# Reshaping a nanobody interface with YodB

The target was the HTH-type transcriptional regulator YodB from Pirellulaceae: MSPNENRSDCPVASALDLLGDRWTLLIVRDIVLGQRFAYTEIGADEGIATNVLSNRLERLVCAEVIEQFQHPTDKRRRAYLPTEKGISLVRVLVELLVWGDAHTSATSGAEFAAAIRKDRETMIAHLEAKARQSVEEFHNQQ

The starting binder was a nanobody: EVQLVESGGGVVQPGGSLRLSCVASRITSGLVLMAWYRQTPGNQRDWLATITFSGITDYADSVKGRFTVSRDNAKNTVYLQMNSLRPEDTALYYCRDFLGRYWGQGTLVTVSS

Structure prediction before any mutation:
């Protein structure tokens, strides 16, 4: 039992119960923004331990942020696709990236942050559309 | 799967102009953010310009006013117009699909007398 059972009912606090560790949003980033659906592609550049990656993917599946599929041509391979709930996190990731670029010592992505600042709503719409189309393309590969 | 092919590089005198092209294949949706980079031997790739799907652009200070990026979405092509070229612009020029993390093979630009 958590000693924080009197924790606020703030939606930010509730979102952090799912997303609030150092790995979960990076996993969502790779799936939703990078269209990395194969297990072996997800988090590959972040040094995530296999047991941590598997645990976070399971939590995201249970929360219906992503959905697990067997690979259409190799049943030993798993794929993870974003749901509409997962795609709605594009905006959260965009705002986190802009904040991180402005306020931390991050050394890459400045050109993407700059493009977002100039045309935020259009960029978000295109990112969401790309994610949806990539899901459709995955399902059309039989 | 996605392939980016740069072209239009060559040898040009200082003060001259070149137009580079980057053609993307196997794209079923629009490219959201395209960028141009250049690289000299022994150095990291330097960012030059970006262009969004809707045509909004940004430039590195070193090329602002001399280089212009544009795109033709119907052809999945991005262009880099380079004017007033200088010897320090000599480099291998790359385009990039930033979110898909794809790079082209590069096209060489040499600016010399």
């Amino acid at each position: 039992m958590s000693p924080n059972e009197n924790r606020s009912d703030c939606p930010v606090a509730s979102a952090l119960d799912l997303l609030g560790d150092r790995w979960t949003l990076l996993i969502v980033r790779d799936i939703v923004l990078g269209q990395r659906f194969a297990y072996t592609e997800i988090g590959a550049d972040e040094g995530i331990a296999t047991n941590v990656l598997s645990n976070r993917l399971e939590r995201l599946v249970c929360a219906e942020v992503i959905e697990q599929f067997q690979h259409p041509t190799d049943k030993r391979r798993r794929a993870y696709l974003p749901t509409e709930k997962g795609i709605s996190l594009v905006r959260v990731l965009v705002e986190l990236l802009v904040w991180g670029d402005a306020h931390t010592s991050a050394t890459s992505g400045a050109e993407f942050a700059a493009a977002i600042r100039k045309d935020r709503e259009t960029m978000i719409a295109h990112l969401e559309a790309k994610a949806r189309q990539s899901v459709e393309e995955f399902h059309n590969q039989q | 799967e996605v392939q980016l092919v740069e072209s239009g590089g060559g040898v040009v005198q200082p003060g001259g102009s070149l137009r580079l092209s980057c053609v993307a294949s196997r794209i079923t949706s629009g490219l959201v953010l395209m960028a141009w980079y250049r690289q000299t031997p022994g150095n990291q790739r330097d960012w030059l310009a970006t262009i969004t799907f809707s045509g909004i652009t940004d430039y590195a200070d070193s090329v602002k006013g001399r280089f212009t990026v544009s795109r033709d979405n119907a052809k999945n092509t991005v262009y880099l117009q380079m004017n007033s070229l200088r010897p320090e612009d000599t480099a291998l020029y790359y385009c990039r699909d930033f979110l898909g993390r794809y790079w082209g093979q590069g096209t060489l630009v040499t600016v010399s007398s």

The site was mostly helical. Target Phe112, Ala115, Met123 and Leu127 formed a hydrophobic patch, bordered by charged residues such as Glu111, Lys118 and, in loops, Arg36 and Asp45. All structures and binding outcomes here were computed, not measured.

Numbering is sequential along each chain, with no antibody scheme, and residues belong to the binder unless marked as the target's. Each variant was built on and compared with the baseline, the best design up to that point.

## CDR1 and CDR2 against the helices

The first variant was Thr50His + Ile56His + Arg101Lys. Thr50 had grazed target Glu111, Ile56 had rested on target Lys118 and Asp119, and Arg101 had formed a salt bridge with target Asp45 near the like-charged target Arg36. Predicted binding was reduced. No reliable pose emerged to show which swap was responsible.

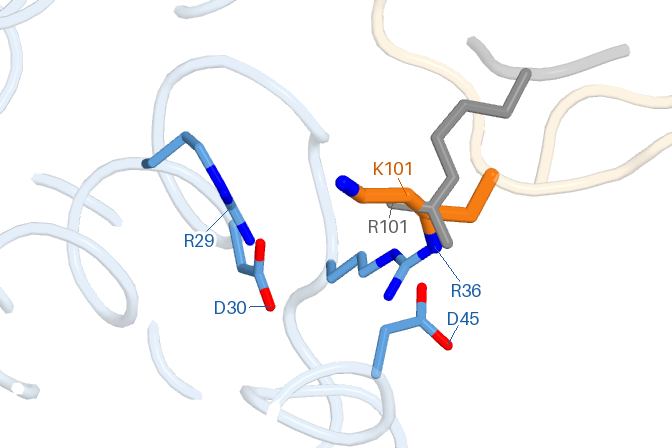
Arg101Lys near target Arg29, Asp30, Arg36 and Asp45, with the old side chain gray, the new one orange and target residues blue. In every panel, a dashed line is a polar contact in that particular model; the text goes by what most predictions agree on, which may be fewer bonds.

Val32Phe + Leu33Ile + Thr52Phe altered the hydrophobic contacts. Val32 had lain against target Met123, His126 and Leu127, Leu33 against target Phe112 and Ala115, and Thr52 against target Met123. The calculation disfavored the variant and left its placement uncertain. The added aromatic rings may have crowded the patch.

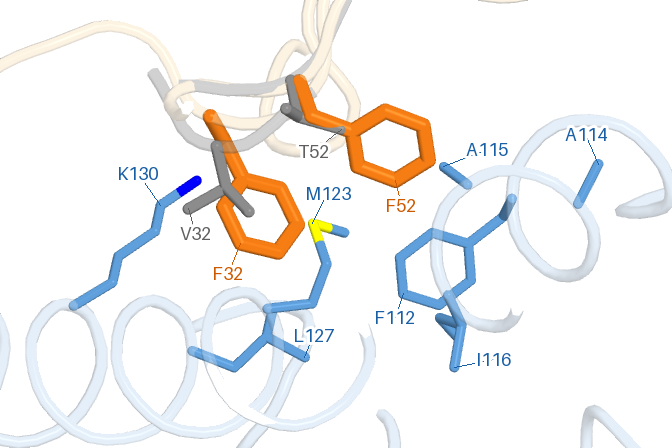
Val32Phe and Thr52Phe, laid onto the baseline pose, near target Ala115, Met123 and Leu127.

Thr52Ala + Asp58Tyr replaced the threonine on target Met123 and the aspartate paired with target Lys118. This variant ranked worse, with no dependable model of the complex. Alanine offers less packing surface and tyrosine carries no charge, but the effects could not be separated.

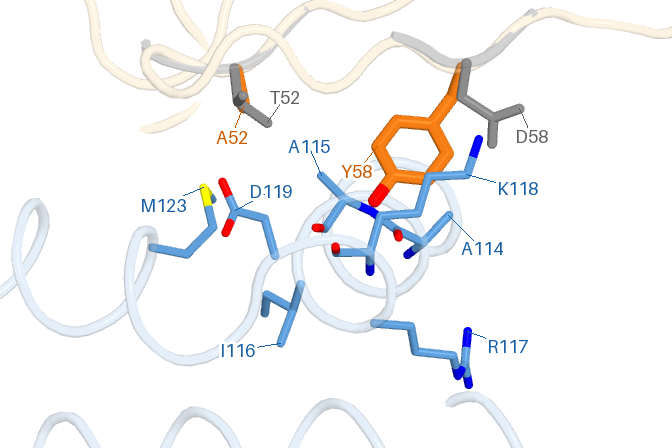
Asp58Tyr and Thr52Ala, superimposed on the baseline pose, near target Lys118 and Met123.

## The central patch and its charged rim

Val32Asp + Thr52Phe + Arg101Trp changed both residues touching target Met123 and the arginine paired with target Asp45. Predicted binding was essentially unchanged. In a shifted pose, Asp32 hydrogen-bonded to target His126 and formed a salt bridge with target Lys130. Phe52 met target Ala115, while Trp101 lay across target Arg29, Asp30, Gly34 and Arg36. These contacts may have offset those given up.

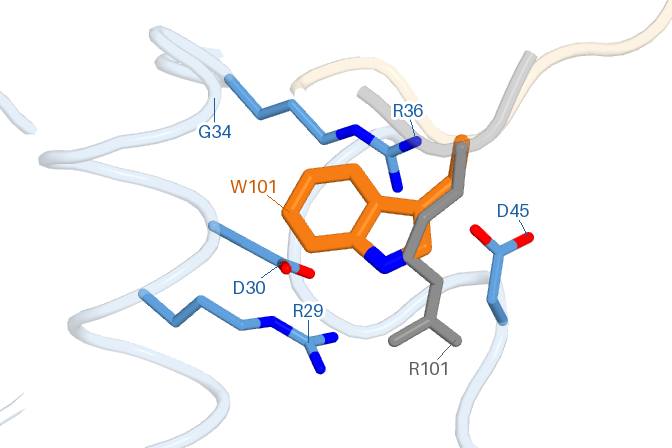
Arg101Trp near target Arg29, Asp30, Gly34, Arg36 and Asp45, with the old binder laid onto the new pose.

In Leu33Val + Thr52Ala + Ser54Leu, the original residues had contacted target Phe112 and Ala115, touched target Met123, and hydrogen-bonded to target Asp119, respectively. The combination was expected to hurt binding. Its pose was unresolved, although shorter side chains over the patch and a missing hydroxyl beside the aspartate were plausible costs.

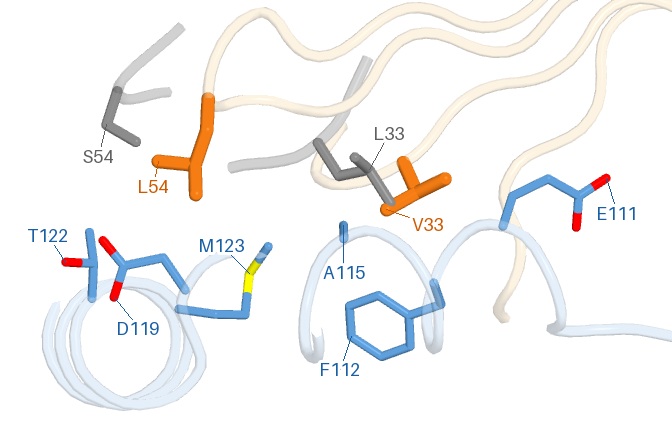
Leu33Val and Ser54Leu near target Phe112, Ala115 and Asp119.

Ser29His + Val32His + Phe53His placed histidines where Ser29 had brushed target Lys130 and Gln133, Val32 had covered target Met123, His126 and Leu127, and Phe53 had leaned on target His126. Predicted binding was sharply reduced. Without a trustworthy structure, the loss could not be traced to any one histidine.

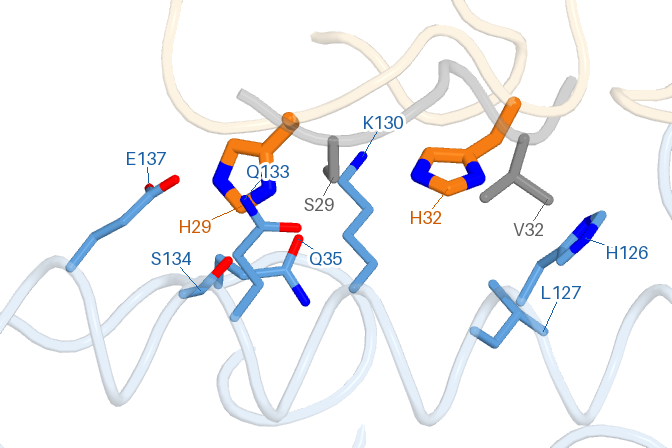
Val32His and Ser29His, laid onto the baseline pose, near target His126, Leu127, Lys130 and Gln133.

Next came Ser54Phe + Phe98Leu + Arg101Trp. Ser54 had bonded to target Asp119, Phe98 had packed against target Glu111 and Phe112, and Arg101 had paired with target Asp45. The variant ranked worse and could not be placed reliably. Since Trp101 had been tolerated in another combination, losing that salt bridge was an incomplete explanation.

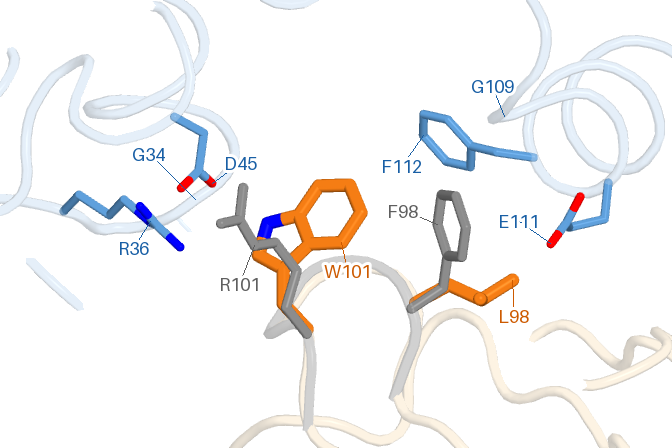
Arg101Trp and Phe98Leu, superimposed on the baseline pose, near target Arg36, Asp45, Glu111 and Phe112.

## CDR3 between target Arg36 and Phe112

Phe53Tyr + Asp58Glu + Leu99Gly replaced the ring on target His126, the acid paired with target Lys118, and the leucine against target Phe112 and Leu127. The calculation strongly favored this variant, and it became the baseline.

Tyr53 stayed on target His126. The longer Glu58 kept the salt bridge and also reached target Ala114 and Ala115, while the Gly99 backbone hydrogen-bonded to target Arg36. Elsewhere, Glu1 paired with target Arg36 and Arg26 with target Glu137. Removing the leucine side chain may have let CDR3 settle closer, though no swap was tested alone.

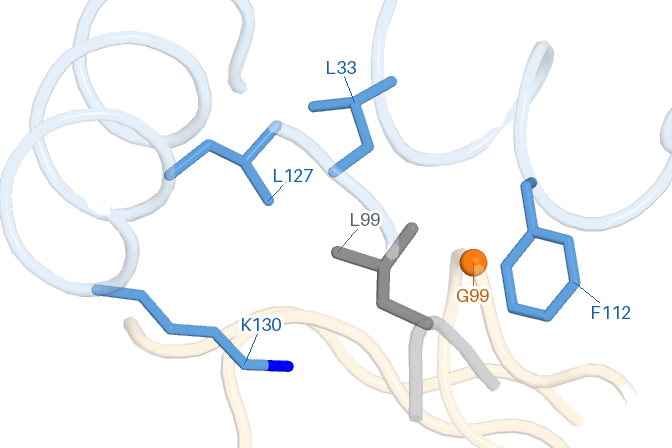
Leu99Gly near target Leu33, Phe112, Leu127 and Lys130.

Thr52Asn + Glu58Pro + Phe98Asn followed. In the new baseline, Thr52 had touched target Ala115 and Met123 and hydrogen-bonded to target Asp119, and Glu58 had paired with target Lys118. Phe98 had nestled among target Leu33, Leu97, Phe112, Ile116 and Leu127. The variant ranked far worse, yielding no credible pose. A polar amide probably suited that hydrophobic pocket poorly, and proline may have distorted the backbone.

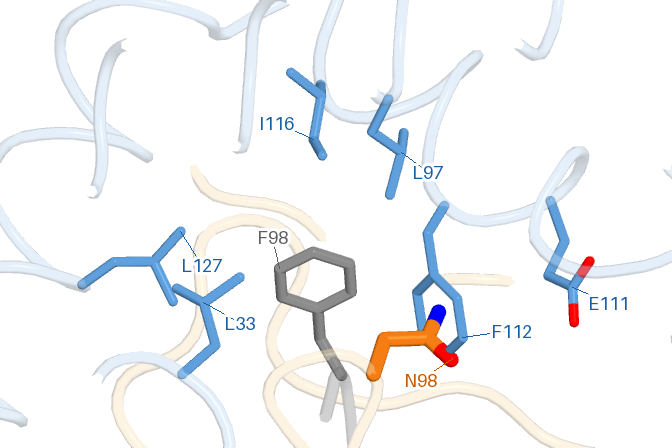
Phe98Asn, laid onto the baseline pose, among target Leu33, Leu97, Phe112, Ile116 and Leu127.

Arg96Lys + Asp97Tyr + Gly99Tyr lay entirely within CDR3. Arg96 had skimmed target Phe112, Asp97 had formed a salt bridge with target Lys130, and Gly99 had bonded through its backbone to target Arg36. Predicted binding was reduced.

Lys96 made no lasting contact, and Tyr97 only grazed target Phe112 and Lys130. Tyr99 hydrogen-bonded to target Arg29 and Asp30 and packed against target Leu33, Gly34 and Arg36. These gains apparently did not repay the lost salt bridges of Asp97, Glu1 and Arg26.

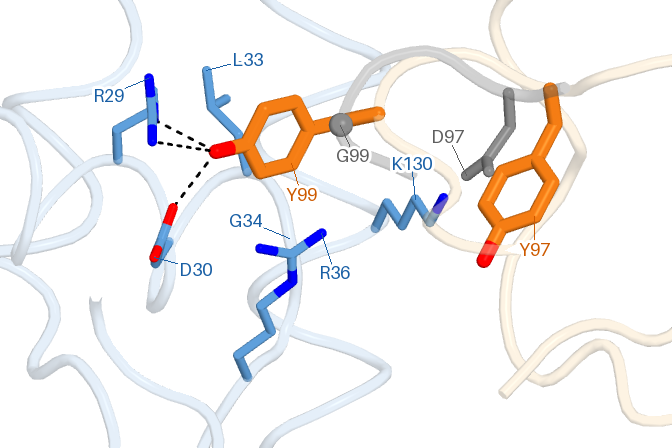
Gly99Tyr and Asp97Tyr near target Arg29, Asp30, Arg36 and Lys130.

Ile56Arg + Phe98Leu + Gly99Tyr changed the isoleucine on target Lys118 and Asp119, the ring in the hydrophobic pocket, and the glycine bonded to target Arg36. It was strongly disfavored by the calculation, which settled on no clear pose. Possible causes included a positive charge beside target Lys118 and renewed bulk at position 99.

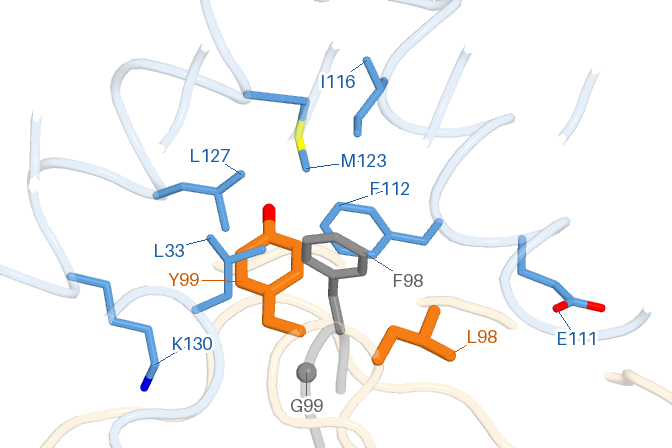
Gly99Tyr and Phe98Leu near target Leu33, Phe112, Ile116 and Leu127.

## Contacts around target Lys118, Phe112 and Lys130

Ser29Gly + Glu58Ile replaced a serine hydrogen-bonded to target Glu137 and the glutamate paired with target Lys118. Predicted binding was improved, and both swaps entered the baseline.

The Gly29 backbone bonded to target Gln133, and Ile58 retained the packing against target Ala114, Ala115 and Lys118. The salt bridges of Arg26 and Asp97 disappeared, so the contacts did not readily explain the gain. A charge at position 58 appeared to be optional.

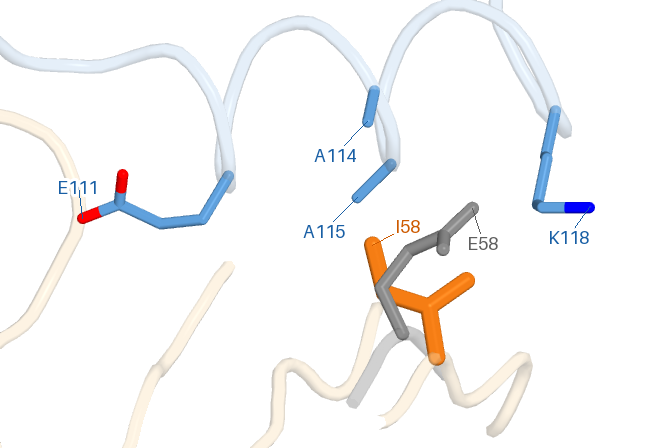
Glu58Ile near target Glu111, Ala114, Ala115 and Lys118.

Tyr53Phe + Ile58Glu + Phe98Leu reversed two earlier swaps and shrank the pocket residue. Tyr53 had rested on target His126, Ile58 on target Ala114, Ala115 and Lys118, and Phe98 among target Leu33, Leu97, Phe112, Ile116 and Leu127. The variant ranked better and was carried forward.

The pose shifted, with Phe53 still on target His126, Glu58 again paired with target Lys118, and Leu98 against target Glu111 and Phe112. The Thr28 backbone gained hydrogen bonds to target Lys130 and Ser134. Phe98Leu had appeared in two disfavored variants, so its effect probably depended on the accompanying residues.

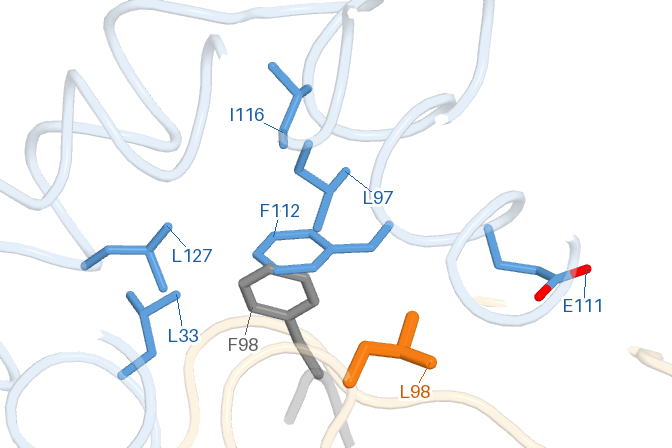
Phe98Leu near target Leu33, Leu97, Glu111, Phe112, Ile116 and Leu127.

Leu98Ile + Gly99Arg altered the leucine on target Glu111 and Phe112 and a glycine that now only brushed target Leu33, Gly34 and Phe112. Predicted binding was greatly reduced, and the complex could not be modelled with confidence. Arginine may have been too bulky here, as leucine and tyrosine seemed to be, although isoleucine's branching could also have contributed.

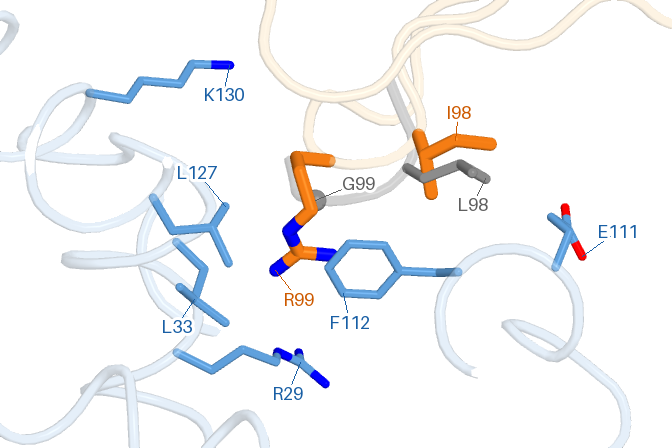
Gly99Arg and Leu98Ile near target Arg29, Leu33, Glu111 and Phe112.

In Val32His + Glu58Asp + Leu98Val, the old residues had packed on target His126, Leu127 and Lys130, paired with target Lys118, and touched target Glu111 and Phe112, respectively. The variant ranked about the same, and the baseline was kept.

His32 hydrogen-bonded to the backbone of target Leu33 and touched target Lys130, while Asp58 and Val98 preserved their predecessors' main contacts. New packing of Phe53 on target Met123 and Leu127 may have balanced losses elsewhere, including the Tyr102 hydrogen bond to target Gly34.

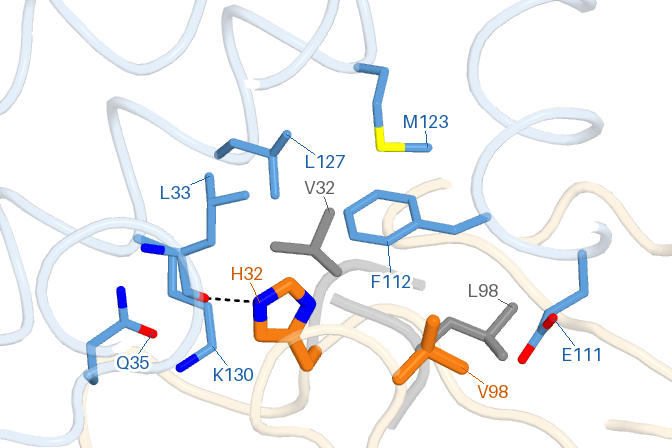
Val32His and Leu98Val near target Leu33, Glu111, Phe112 and Lys130.

## What YodB wants from a binder

The best design carried Ser29Gly + Asp58Glu + Phe98Leu + Leu99Gly and ranked far better than the start, with a confidently predicted interface: EVQLVESGGGVVQPGGSLRLSCVASRITGGLVLMAWYRQTPGNQRDWLATITFSGITEYADSVKGRFTVSRDNAKNTVYLQMNSLRPEDTALYYCRDLGGRYWGQGTLVTVSS

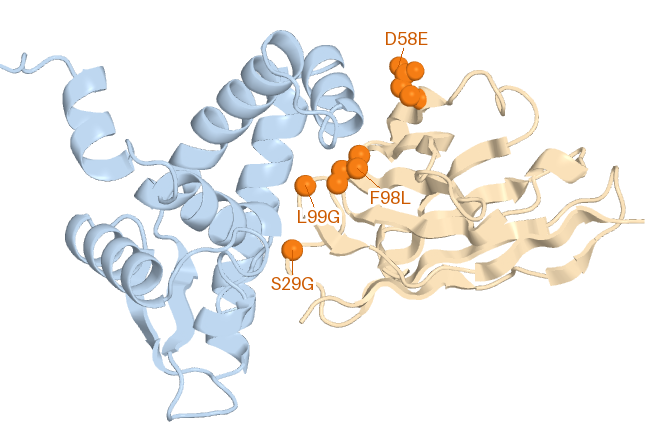
The final complex, with the target pale blue, the binder pale orange and side chains that differ from the start as orange spheres.

The predictions favored a hydrophobic center, with Leu33, Thr52 and Leu98 covering target Phe112, Ala115 and Met123, and an aromatic residue at position 53 on target His126. Position 98 accommodated phenylalanine, leucine or valine in suitable contexts. Val32 packed beside target Leu127, though polar replacements were sometimes tolerated when they found partners.

Around the rim, the favored design placed Ile56 and Glu58 against target Lys118, where an acid or isoleucine could serve at position 58. Tyr37 hydrogen-bonded to target Glu111, Arg101 paired with target Asp30, Asp45 and Glu46, and the CDR1 and CDR3 backbones bonded to target Lys130, Ser134 and Arg36. Glycines at positions 29 and 99 may have eased that close approach.

The predictions argued against bulky side chains at position 99, asparagine at 98, proline or tyrosine at 58, alanine or asparagine at 52, and replacing Leu33, Ser54 or Ile56. Because every variant combined swaps, these preferences remained inferences about combinations.